The target was a DNA-binding transcriptional regulator of the ArsR family.

Target sequence: MLRYVLNESDVASVRFGISPLCELGLSLRAINDPARFPLQLPWLRRTEAARADLDLDVLGALIDERLWTPDFLNPRPSGPLTRLDDELAALRELSPAEFERDLVAVHGRVPDVFAGPPRVAIRRLVAALEQLWAATFEPYWPRMRAVLEADVVYRGRQIAQNGLATMLNGISATVDYEGGVVTVRLRDPNERVQAIDGLGLTLVPTMFTRRGSAPVGDGPPMIMYPARGQGALWEAESVANPAAVAAVLGETRASLLAALGDPASSTELGVRFGVTASAVNQHLRVLRDAGLLVSTRSGRSVLYLRSELGSALLESRSG

Starting minibinder: MSKELREKLKEDEEEYLKLAKKSLEVVKEDAKEDGEEDEFLQEQYVREVRRIYFAEKLIEVLS

The predicted pose of the binder on its target:
Amino acid sequence: MLRYVLNESDVASVRFGISPLCELGLSLRAINDPARFPLQLPWLRRTEAARADLDLDVLGALIDERLWTPDFLNPRPSGPLTRLDDELAALRELSPAEFERDLVAVHGRVPDVFAGPPRVAIRRLVAALEQLWAATFEPYWPRMRAVLEADVVYRGRQIAQNGLATMLNGISATVDYEGGVVTVRLRDPNERVQAIDGLGLTLVPTMFTRRGSAPVGDGPPMIMYPARGQGALWEAESVANPAAVAAVLGETRASLLAALGDPASSTELGVRFGVTASAVNQHLRVLRDAGLLVSTRSGRSVLYLRSELGSALLESRSG
Amino acid sequence: MSKELREKLKEDEEEYLKLAKKSLEVVKEDAKEDGEEDEFLQEQYVREVRRIYFAEKLIEVLS
């Protein structure tokens, strides 16, 4: 259980950021325990061959069985425009004391692969991270970043419409805000309390956490949380015949298909498009019957989502 | 498609299916702990059910 205590002046210092290095470091969780990251299984599958030549000794030493990573992989971004090159430059300048402290906080000791001169170990660390980025992130980063930016925009709108407290209570089932205290329910049984006290609280959307998460150690306050909309990024790999279904796609159905990158009910779509749920349902039935949508029950509602075929059809429309 | 390529694709998809089924059980366990109404868990559930469905269909085709 982690508690961040905010006074009244601290509320103005809650900010969002995007960190390429943090995202890269958190991606080791999905590489190390794929079953816990179902939305990222396609990424793991697509990158399997490219990951064959990585420095697995170094990368394996950056994560433990609890999926904890050292805090030097979690820079606190000042905004959404942070660049990987700047973060890696800062990492190259990491002090030996900080390097060893963060590794000990995860492992209880410095792993053997990092034995010897810290400066040499840090250079090998940065090289391994550069290789990981090139193999697994570089081809996809513009799309990944777009998902993370869209989440930040969404959360900013929630603050404007419903206030900070409602937004904080909405980022994860394991994050609660009440009475000036942000509580993060961690699986770690240890309790920690940290006053923000003018340091600020940085909120970082990520595709590589299942729940609200926080850095290991007592560094500046940060919460990593599951980004909204990440599921659409890796549309499914099944074979589809987009040409066979394109002939039935009209303007309204194309708009609905595009909107259903995220799950939605017919009621939600009716509100969004300014029409009745009944009018939307007619289109949804046609799209589902054509195999362009899947549906499932969620409580009292039926949620619709674009299928793999539906995603492939939208990609071929521009051609 | 050669028999060897077809069998390799089938084996790869069977491993993927096994992982997807394990992931679905993880999502169900998290829903018991974190609440079944959580929108992020619902998204994971829906996508994982879809993934299993298509993997099973692809294995059937490759069989």
């Amino acid at each position: 259980m982690l508690r961040y205590v905010l006074n009244e002046s601290d509320v103005a210092s809650v900010r969002f950021g995007i960190s390429p290095l943090c995202e890269l470091g958190l991606s080791l969780r999905a590489i190390n325990d794929p079953a816990r990251f179902p939305l990222q299984l396609p990424w793991l599958r697509r990158t399997e061959a490219a990951r064959a030549d990585l420095d697995l000794d170094v990368l394996g030493a950056l994560i433990d069985e609890r999926l904890w990573t050292p805090d030097f992989l979690n820079p606190r971004p000042s905004g959404p425009l942070t660049r990987l090159d700047d973060e890696l430059a800062a990492l190259r300048e990491l002090s030996p004391a900080e390097f060893e402290r963060d590794l000990v906080a995860v492992h209880g000791r410095v792993p053997d692969v990092f034995a010897g001169p810290p400066r040499v170990a840090i250079r090998r660390l940065v090289a391994a991270l550069e290789q990981l980025w090139a193999a697994t992130f570089e081809p996809y980063w513009p799309r990944m970043r777009a998902v993370l930016e869209a989440d930040v925009v969404y959360r900013g709108r929630q603050i404007a419409q419903n206030g900070l407290a409602t937004m904080l209570n909405g980022i994860s089932a394991t994050v609660d805000y009440e009475g000036g205290v942000v509580t993060v329910r961690l699986r770690d049984p240890n309790e920690r309390v940290q006053a923000i006290d003018g340091l600020g609280l940085t909120l970082v959307p990520t595709m590589f956490t299942r729940r609200g998460s926080a850095p290991v150690g007592d560094g500046p306050p940060m919460i990593m949380y599951p980004a909204r909309g990440q599921g659409a990024l890796w549309e499914a790999e099944s074979v589809a015949n987009p040409a066979a279904v394109a002939a039935v796609l009209g303007e309204t159905r194309a708009s609905l298909l595009a909107a259903l990158g995220d799950p939605a009910s017919s009621t939600e779509l009716g509100v969004r498009f300014g029409v009745t749920a009944s009018a939307v349902n007619q289109h949804l039935r046609v799209l589902r019957d054509a195999g362009l949508l899947v549906s499932t029950r969620s409580g009292r509602s039926v949620l619709y989502l674009r299928s793999e075929l539906g995603s492939a059809l939208l990609e071929s429309r521009s051609g | 498609m050669s028999k060897e390529l077809r069998e390799k694709l089938k084996e790869d998809e069977e491993e993927y299916l096994k992982l997807a089924k394990k992931s679905l059980e993880v999502v169900k366990e998290d829903a018991k702990e974190d609440g079944e109404e959580d929108e992020f868990l619902q998204e994971q559930y829906v996508r994982e059910v879809r993934r299993i469905y298509f993997a099973e269909k692809l294995i059937e085709v490759l069989s």

All structures and binding changes here were computed, not measured, and reflect how a prediction judged each variant's interface.

The first variant, F40E, replaced a phenylalanine on the binder's second helix that lay against the target's L39, R210, P226 and Q230. It came out behind the starting design in the prediction and could not be placed reliably on the target. A ring can cover leucine, proline and the aliphatic stems of polar side chains, and a carboxylate was probably a poor substitute there.

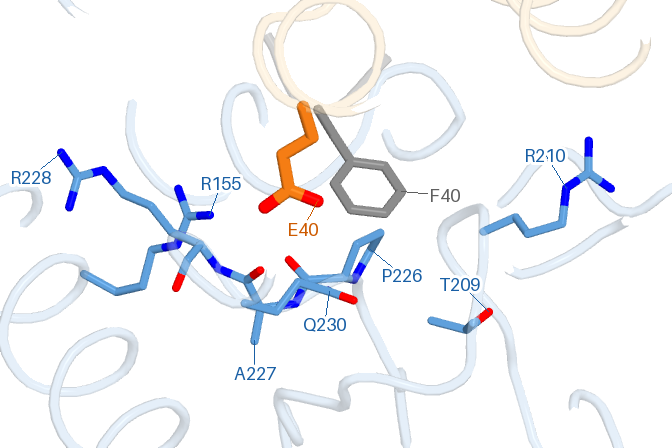
F40E overlaid on the starting pose near target R210, P226 and Q230, with the old side chain gray, the new one orange and target residues blue. Dashes in these pictures mark polar contacts in a single prediction; a bond that most other predictions lack is treated as absent in the text.

With the starting design still the parent, E43R reversed the charge of a second-helix glutamate that only grazed the target's G231 and A232. The modelled interaction got weaker. No dependable pose emerged, and such slight original contacts did little to explain the loss.

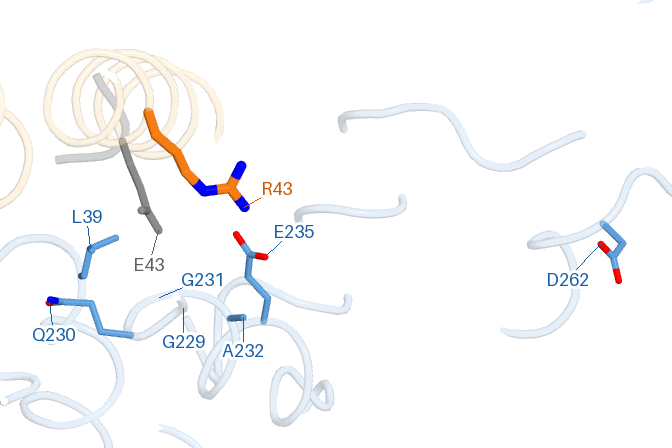
E43R beside target G229, Q230, G231 and A232.

On the first helix, L19S changed a leucine that rested on the target's P34, A35 and L41. This variant fell far behind the parent in the prediction, and its placement was uncertain. Serine was likely too small and polar to cover that nonpolar patch.

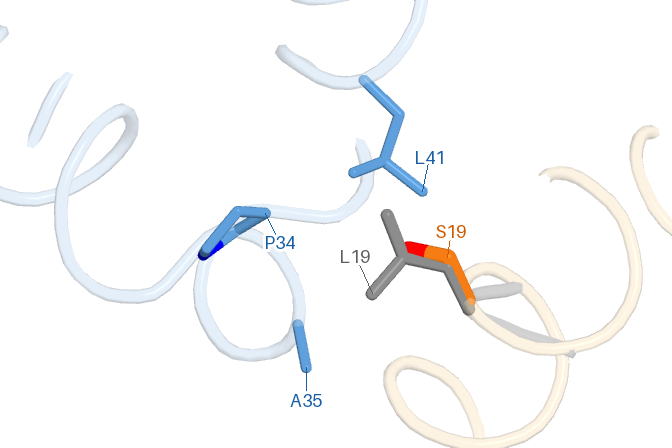
L19S overlaid on the parent's pose, with target P34, A35 and L41.

The next variant combined Y16F, S23A and Q44D. In the parent, Y16 leaned on target L41 and R45, S23 touched target A35 and P38 and hydrogen-bonded to the A35 backbone, and Q44 met target P38 and L39. The modelled interaction became much weaker, with no trustworthy pose. Losing either hydroxyl or putting a charge beside nonpolar residues could have contributed, but the effects could not be separated.

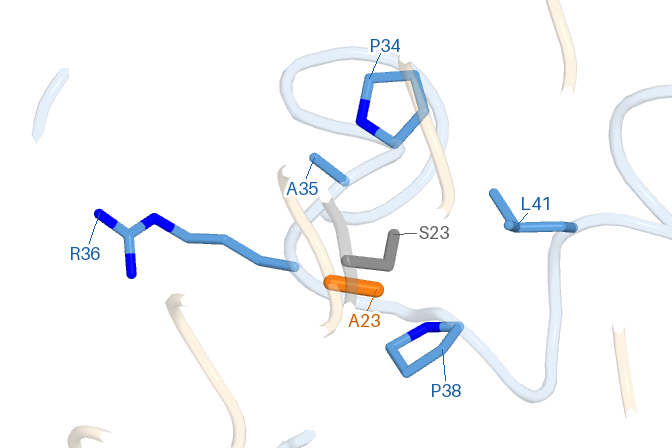
S23A overlaid on the parent's pose, near target A35, R36 and P38.

E13Q neutralized a first-helix glutamate that formed a salt bridge with the target's R45. The prediction put it behind the parent and left its position unsettled. Glutamine is nearly the same size as glutamate, so the missing charge was the likely cause.

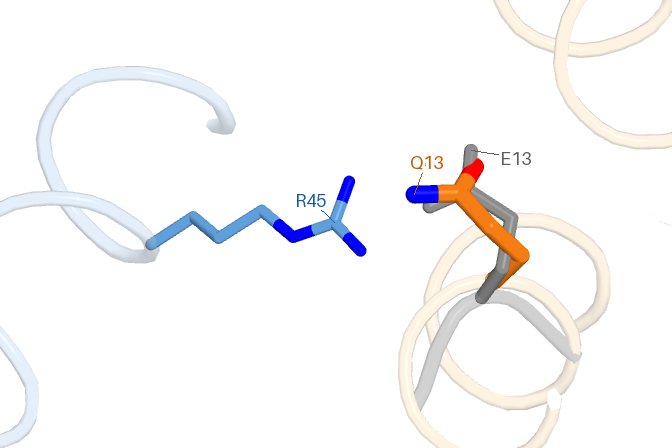
E13Q overlaid on the parent's pose, opposite target R45.

D34Y replaced an aspartate at the end of the first helix that was salt-bridged to the target's R211. It came out ahead in the prediction and became the parent. The tyrosine lay against target T174 and R211 and hydrogen-bonded to the arginine, while the binder shifted and its E33 lost a salt bridge to that same residue. Broader packing with a polar contact retained apparently outweighed the lost charge pairs.

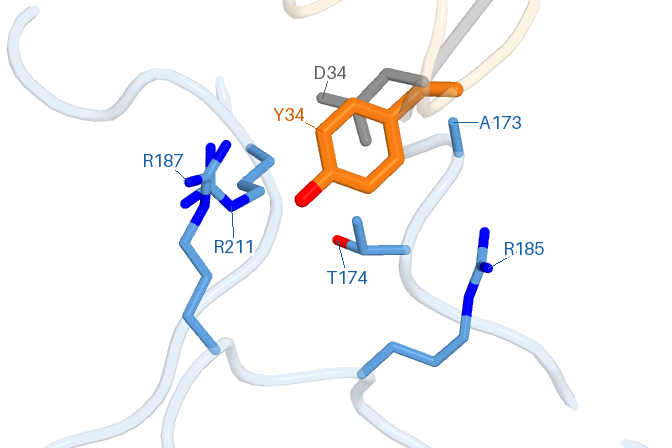
D34Y among target A173, T174, R187 and R211.

V26I added one carbon to a first-helix valine that sat on the target's A35 and R36. The modelled interaction got stronger, and the change was carried forward. The pose adjusted, with isoleucine keeping the same two partners and perhaps filling the space against them more fully.

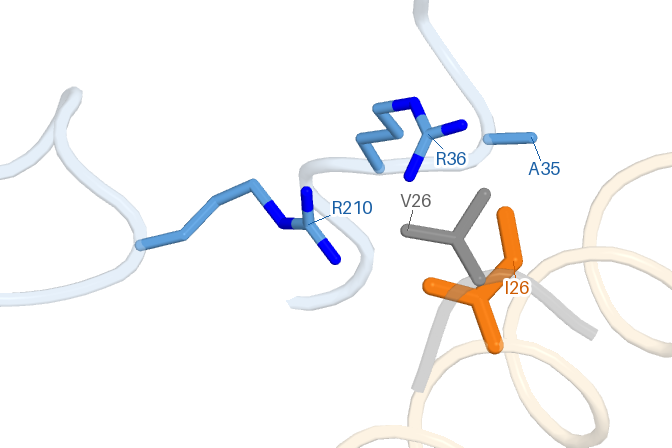
V26I next to target A35, R36 and R210.

At the same position, I26K exchanged that isoleucine on target A35 and R36 for lysine. The variant landed far behind the parent in the prediction. Lysine still reached both residues but brought a positive charge close to the arginine, and repulsion probably compounded the loss of a branched hydrophobic group.

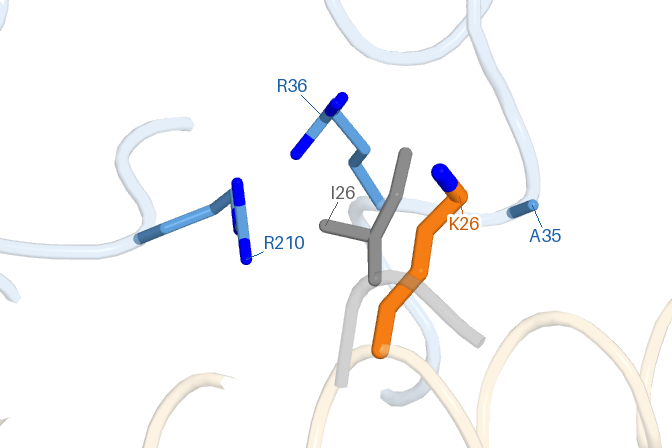
I26K with target A35, R36 and R210.

R51N shortened a second-helix arginine that hydrogen-bonded to the backbone of the target's P38 and rested against its P42. A much weaker modelled interaction followed. The binder moved, and asparagine held no consistent contact with the target, suggesting that this parent depended on the arginine's reach and had nothing to make up for it.

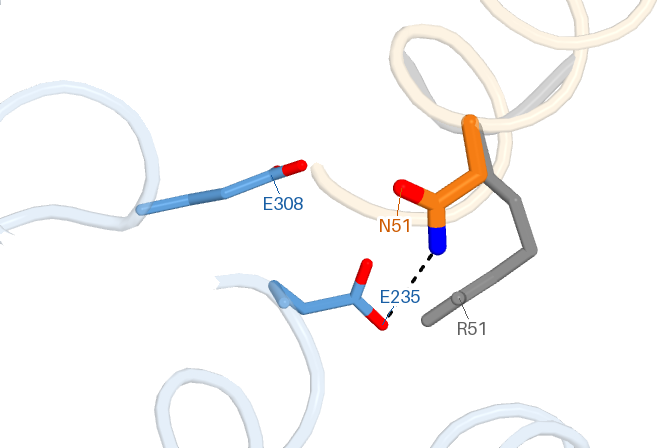
R51N near target E235 and E308, with the parent overlaid on the variant's pose.

S23A was then made alone, at the serine that touched target A35 and P38 and bonded to the A35 backbone. It came out behind in the prediction. Alanine preserved the packing but could not make the hydrogen bond, which pointed to the hydroxyl as the useful part.

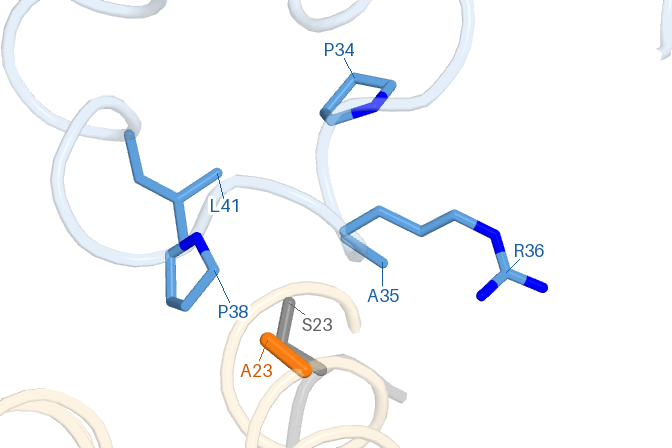
S23A beside target A35, R36 and P38.

E48V changed a second-helix glutamate lying against the target's P38. The modelled interaction strengthened, making this the new parent. Valine kept the proline contact, and in the shifted pose the binder's R47 packed against target E235 while its R51 formed a salt bridge with that glutamate. A nonpolar neighbour plausibly suited the proline ring better, though the added contacts may also have helped.

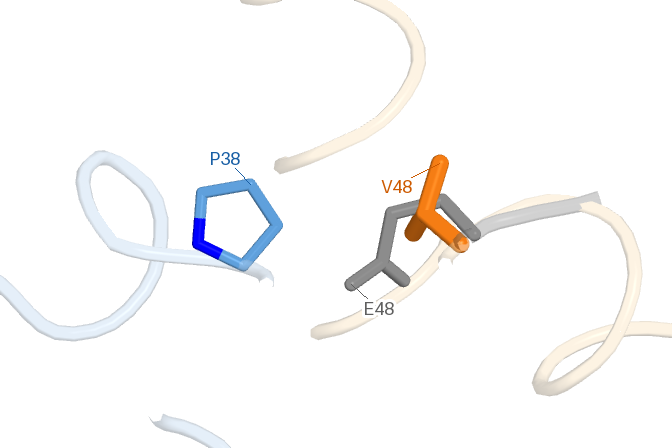
E48V at target P38, with the parent overlaid on the variant's pose.

R50H replaced a second-helix arginine that just brushed the target's E235. The prediction placed it about level with the parent, which was retained. Although the pose moved, histidine made the same marginal contact, so there was presumably little to gain or lose.

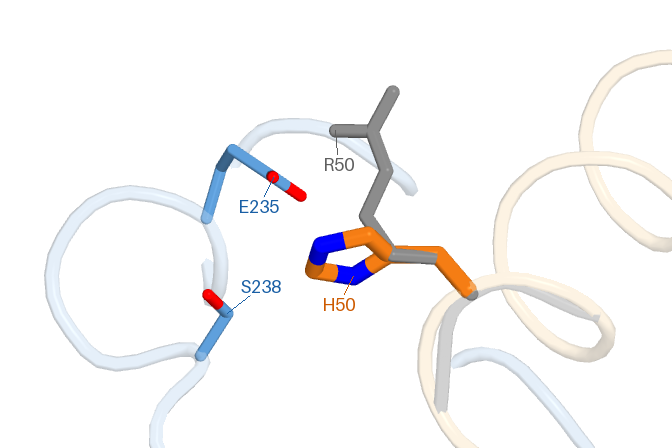
R50H near target E235 and S238, with the parent overlaid on the variant's pose.

A20L, R47V and R51D were made together. The parent's A20 scarcely reached target L41. Its R47 lay across target L39, G231, A232 and E235, hydrogen-bonding to the G231 backbone, and its R51 engaged the target's P38 backbone, P42 and E235. The combination came out ahead in the prediction, and all three changes were kept.

In the rearranged complex, L20 packed against target L41, V47 stayed on target L39 and G231, and D51 had no lasting partner. The binder's M1 now met target V248, and its E43 settled against target G229 and hydrogen-bonded to the target's Q230 backbone. These new contacts may have made R51 dispensable in a way it had not been in the R51N variant, but no single change could be given the credit.

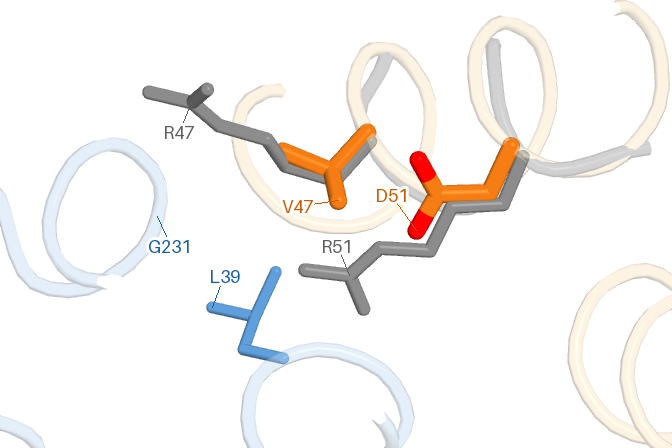
R47V and R51D with target L39 and G231, the parent overlaid on the variant's pose.

R50Y returned to the binder's R50, which in this parent lay against target E235 and formed a salt bridge with it. The modelled interaction was essentially unchanged, so the arginine stayed. Tyrosine rested on target L309 instead, seemingly trading one contact for another of similar worth.

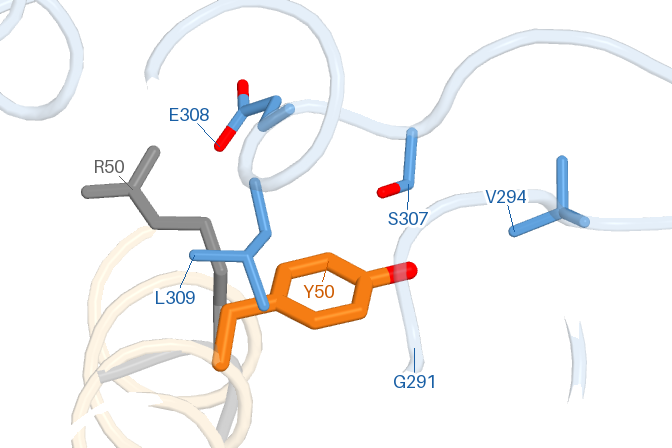
R50Y near target E308 and L309, with the parent overlaid on the variant's pose.

Y53E put a charge in place of a second-helix tyrosine that had no regular contact with the target. It roughly tied with the parent in the prediction and was not kept. Glutamate found no partner either. As the pose shifted, binder E33 gained a salt bridge to target R187 and binder M1 left target V248, effects that may have cancelled.

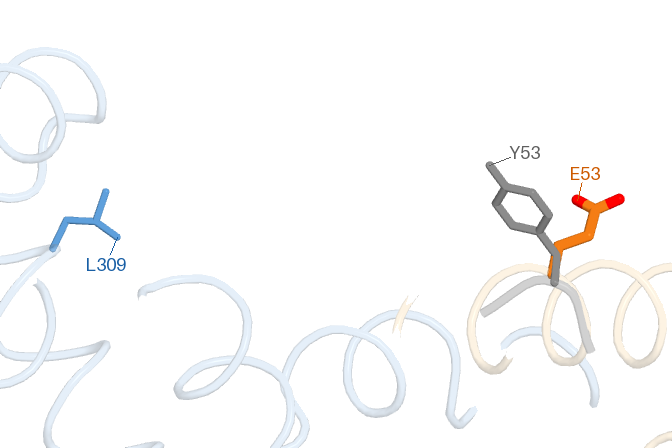
Y53E with target L309.

D12E lengthened a first-helix aspartate at the fringe of the target's R45. The modelled interaction stayed about as strong, and the parent stood. The new glutamate made no stable contact with the target, consistent with a peripheral position, and a salt bridge between binder E33 and target R187 appeared without evident benefit.

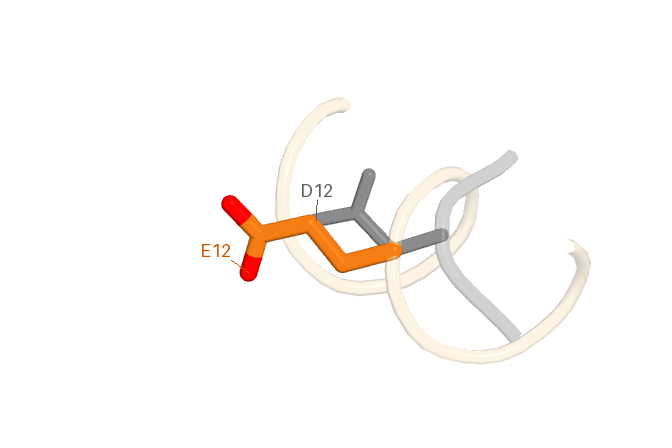
D12E, with no target residue close enough to be drawn.

The best design overall carried A20L, V26I, D34Y, R47V, E48V and R51D. It came out far ahead of the starting design in the prediction, with a confidently modelled interface.

Final minibinder: MSKELREKLKEDEEEYLKLLKKSLEIVKEDAKEYGEEDEFLQEQYVVVVRDIYFAEKLIEVLS

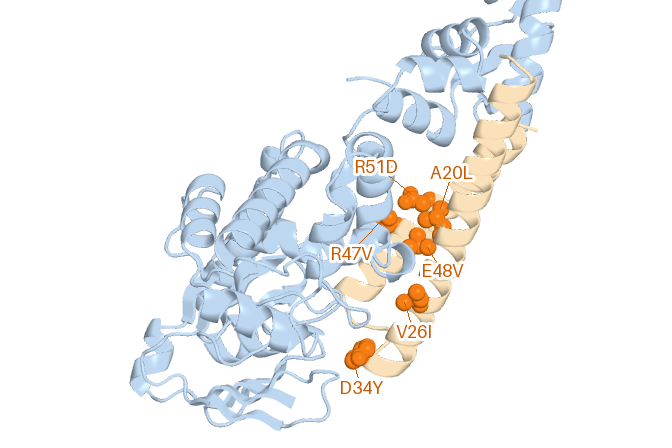
The final complex, with the target pale blue, the binder pale orange and side chains that differ from the start as orange spheres.

Against this target, the predictions favored nonpolar coverage of its helical surface from P34 to L41: leucine at binder position 19, isoleucine at 26 and valine at 48. Leucine at 20 and valine at 47 fitted that pattern, though they were tested only together with R51D. Aromatic rings were preferred against the target's loops, with binder F40 by target R210 and P226 and binder Y34 by target T174 and R211. Two polar contacts also appeared worth keeping, the binder's S23 hydroxyl on the target's A35 backbone and its E13 carboxylate opposite target R45. At binder position 43, glutamate fared better than arginine and ended up hydrogen-bonded to the backbone of target Q230 and G231.

The predictions argued against a positive charge at binder position 26, beside target R36, and against a small polar residue at binder position 19 or an acid at 40. Removing the binder's R51 was costly as a lone change to asparagine, and was tolerated as aspartate when other changes accompanied it. Binder positions 12, 50 and 53 were largely indifferent to the substitutions tried and looked the freest to vary.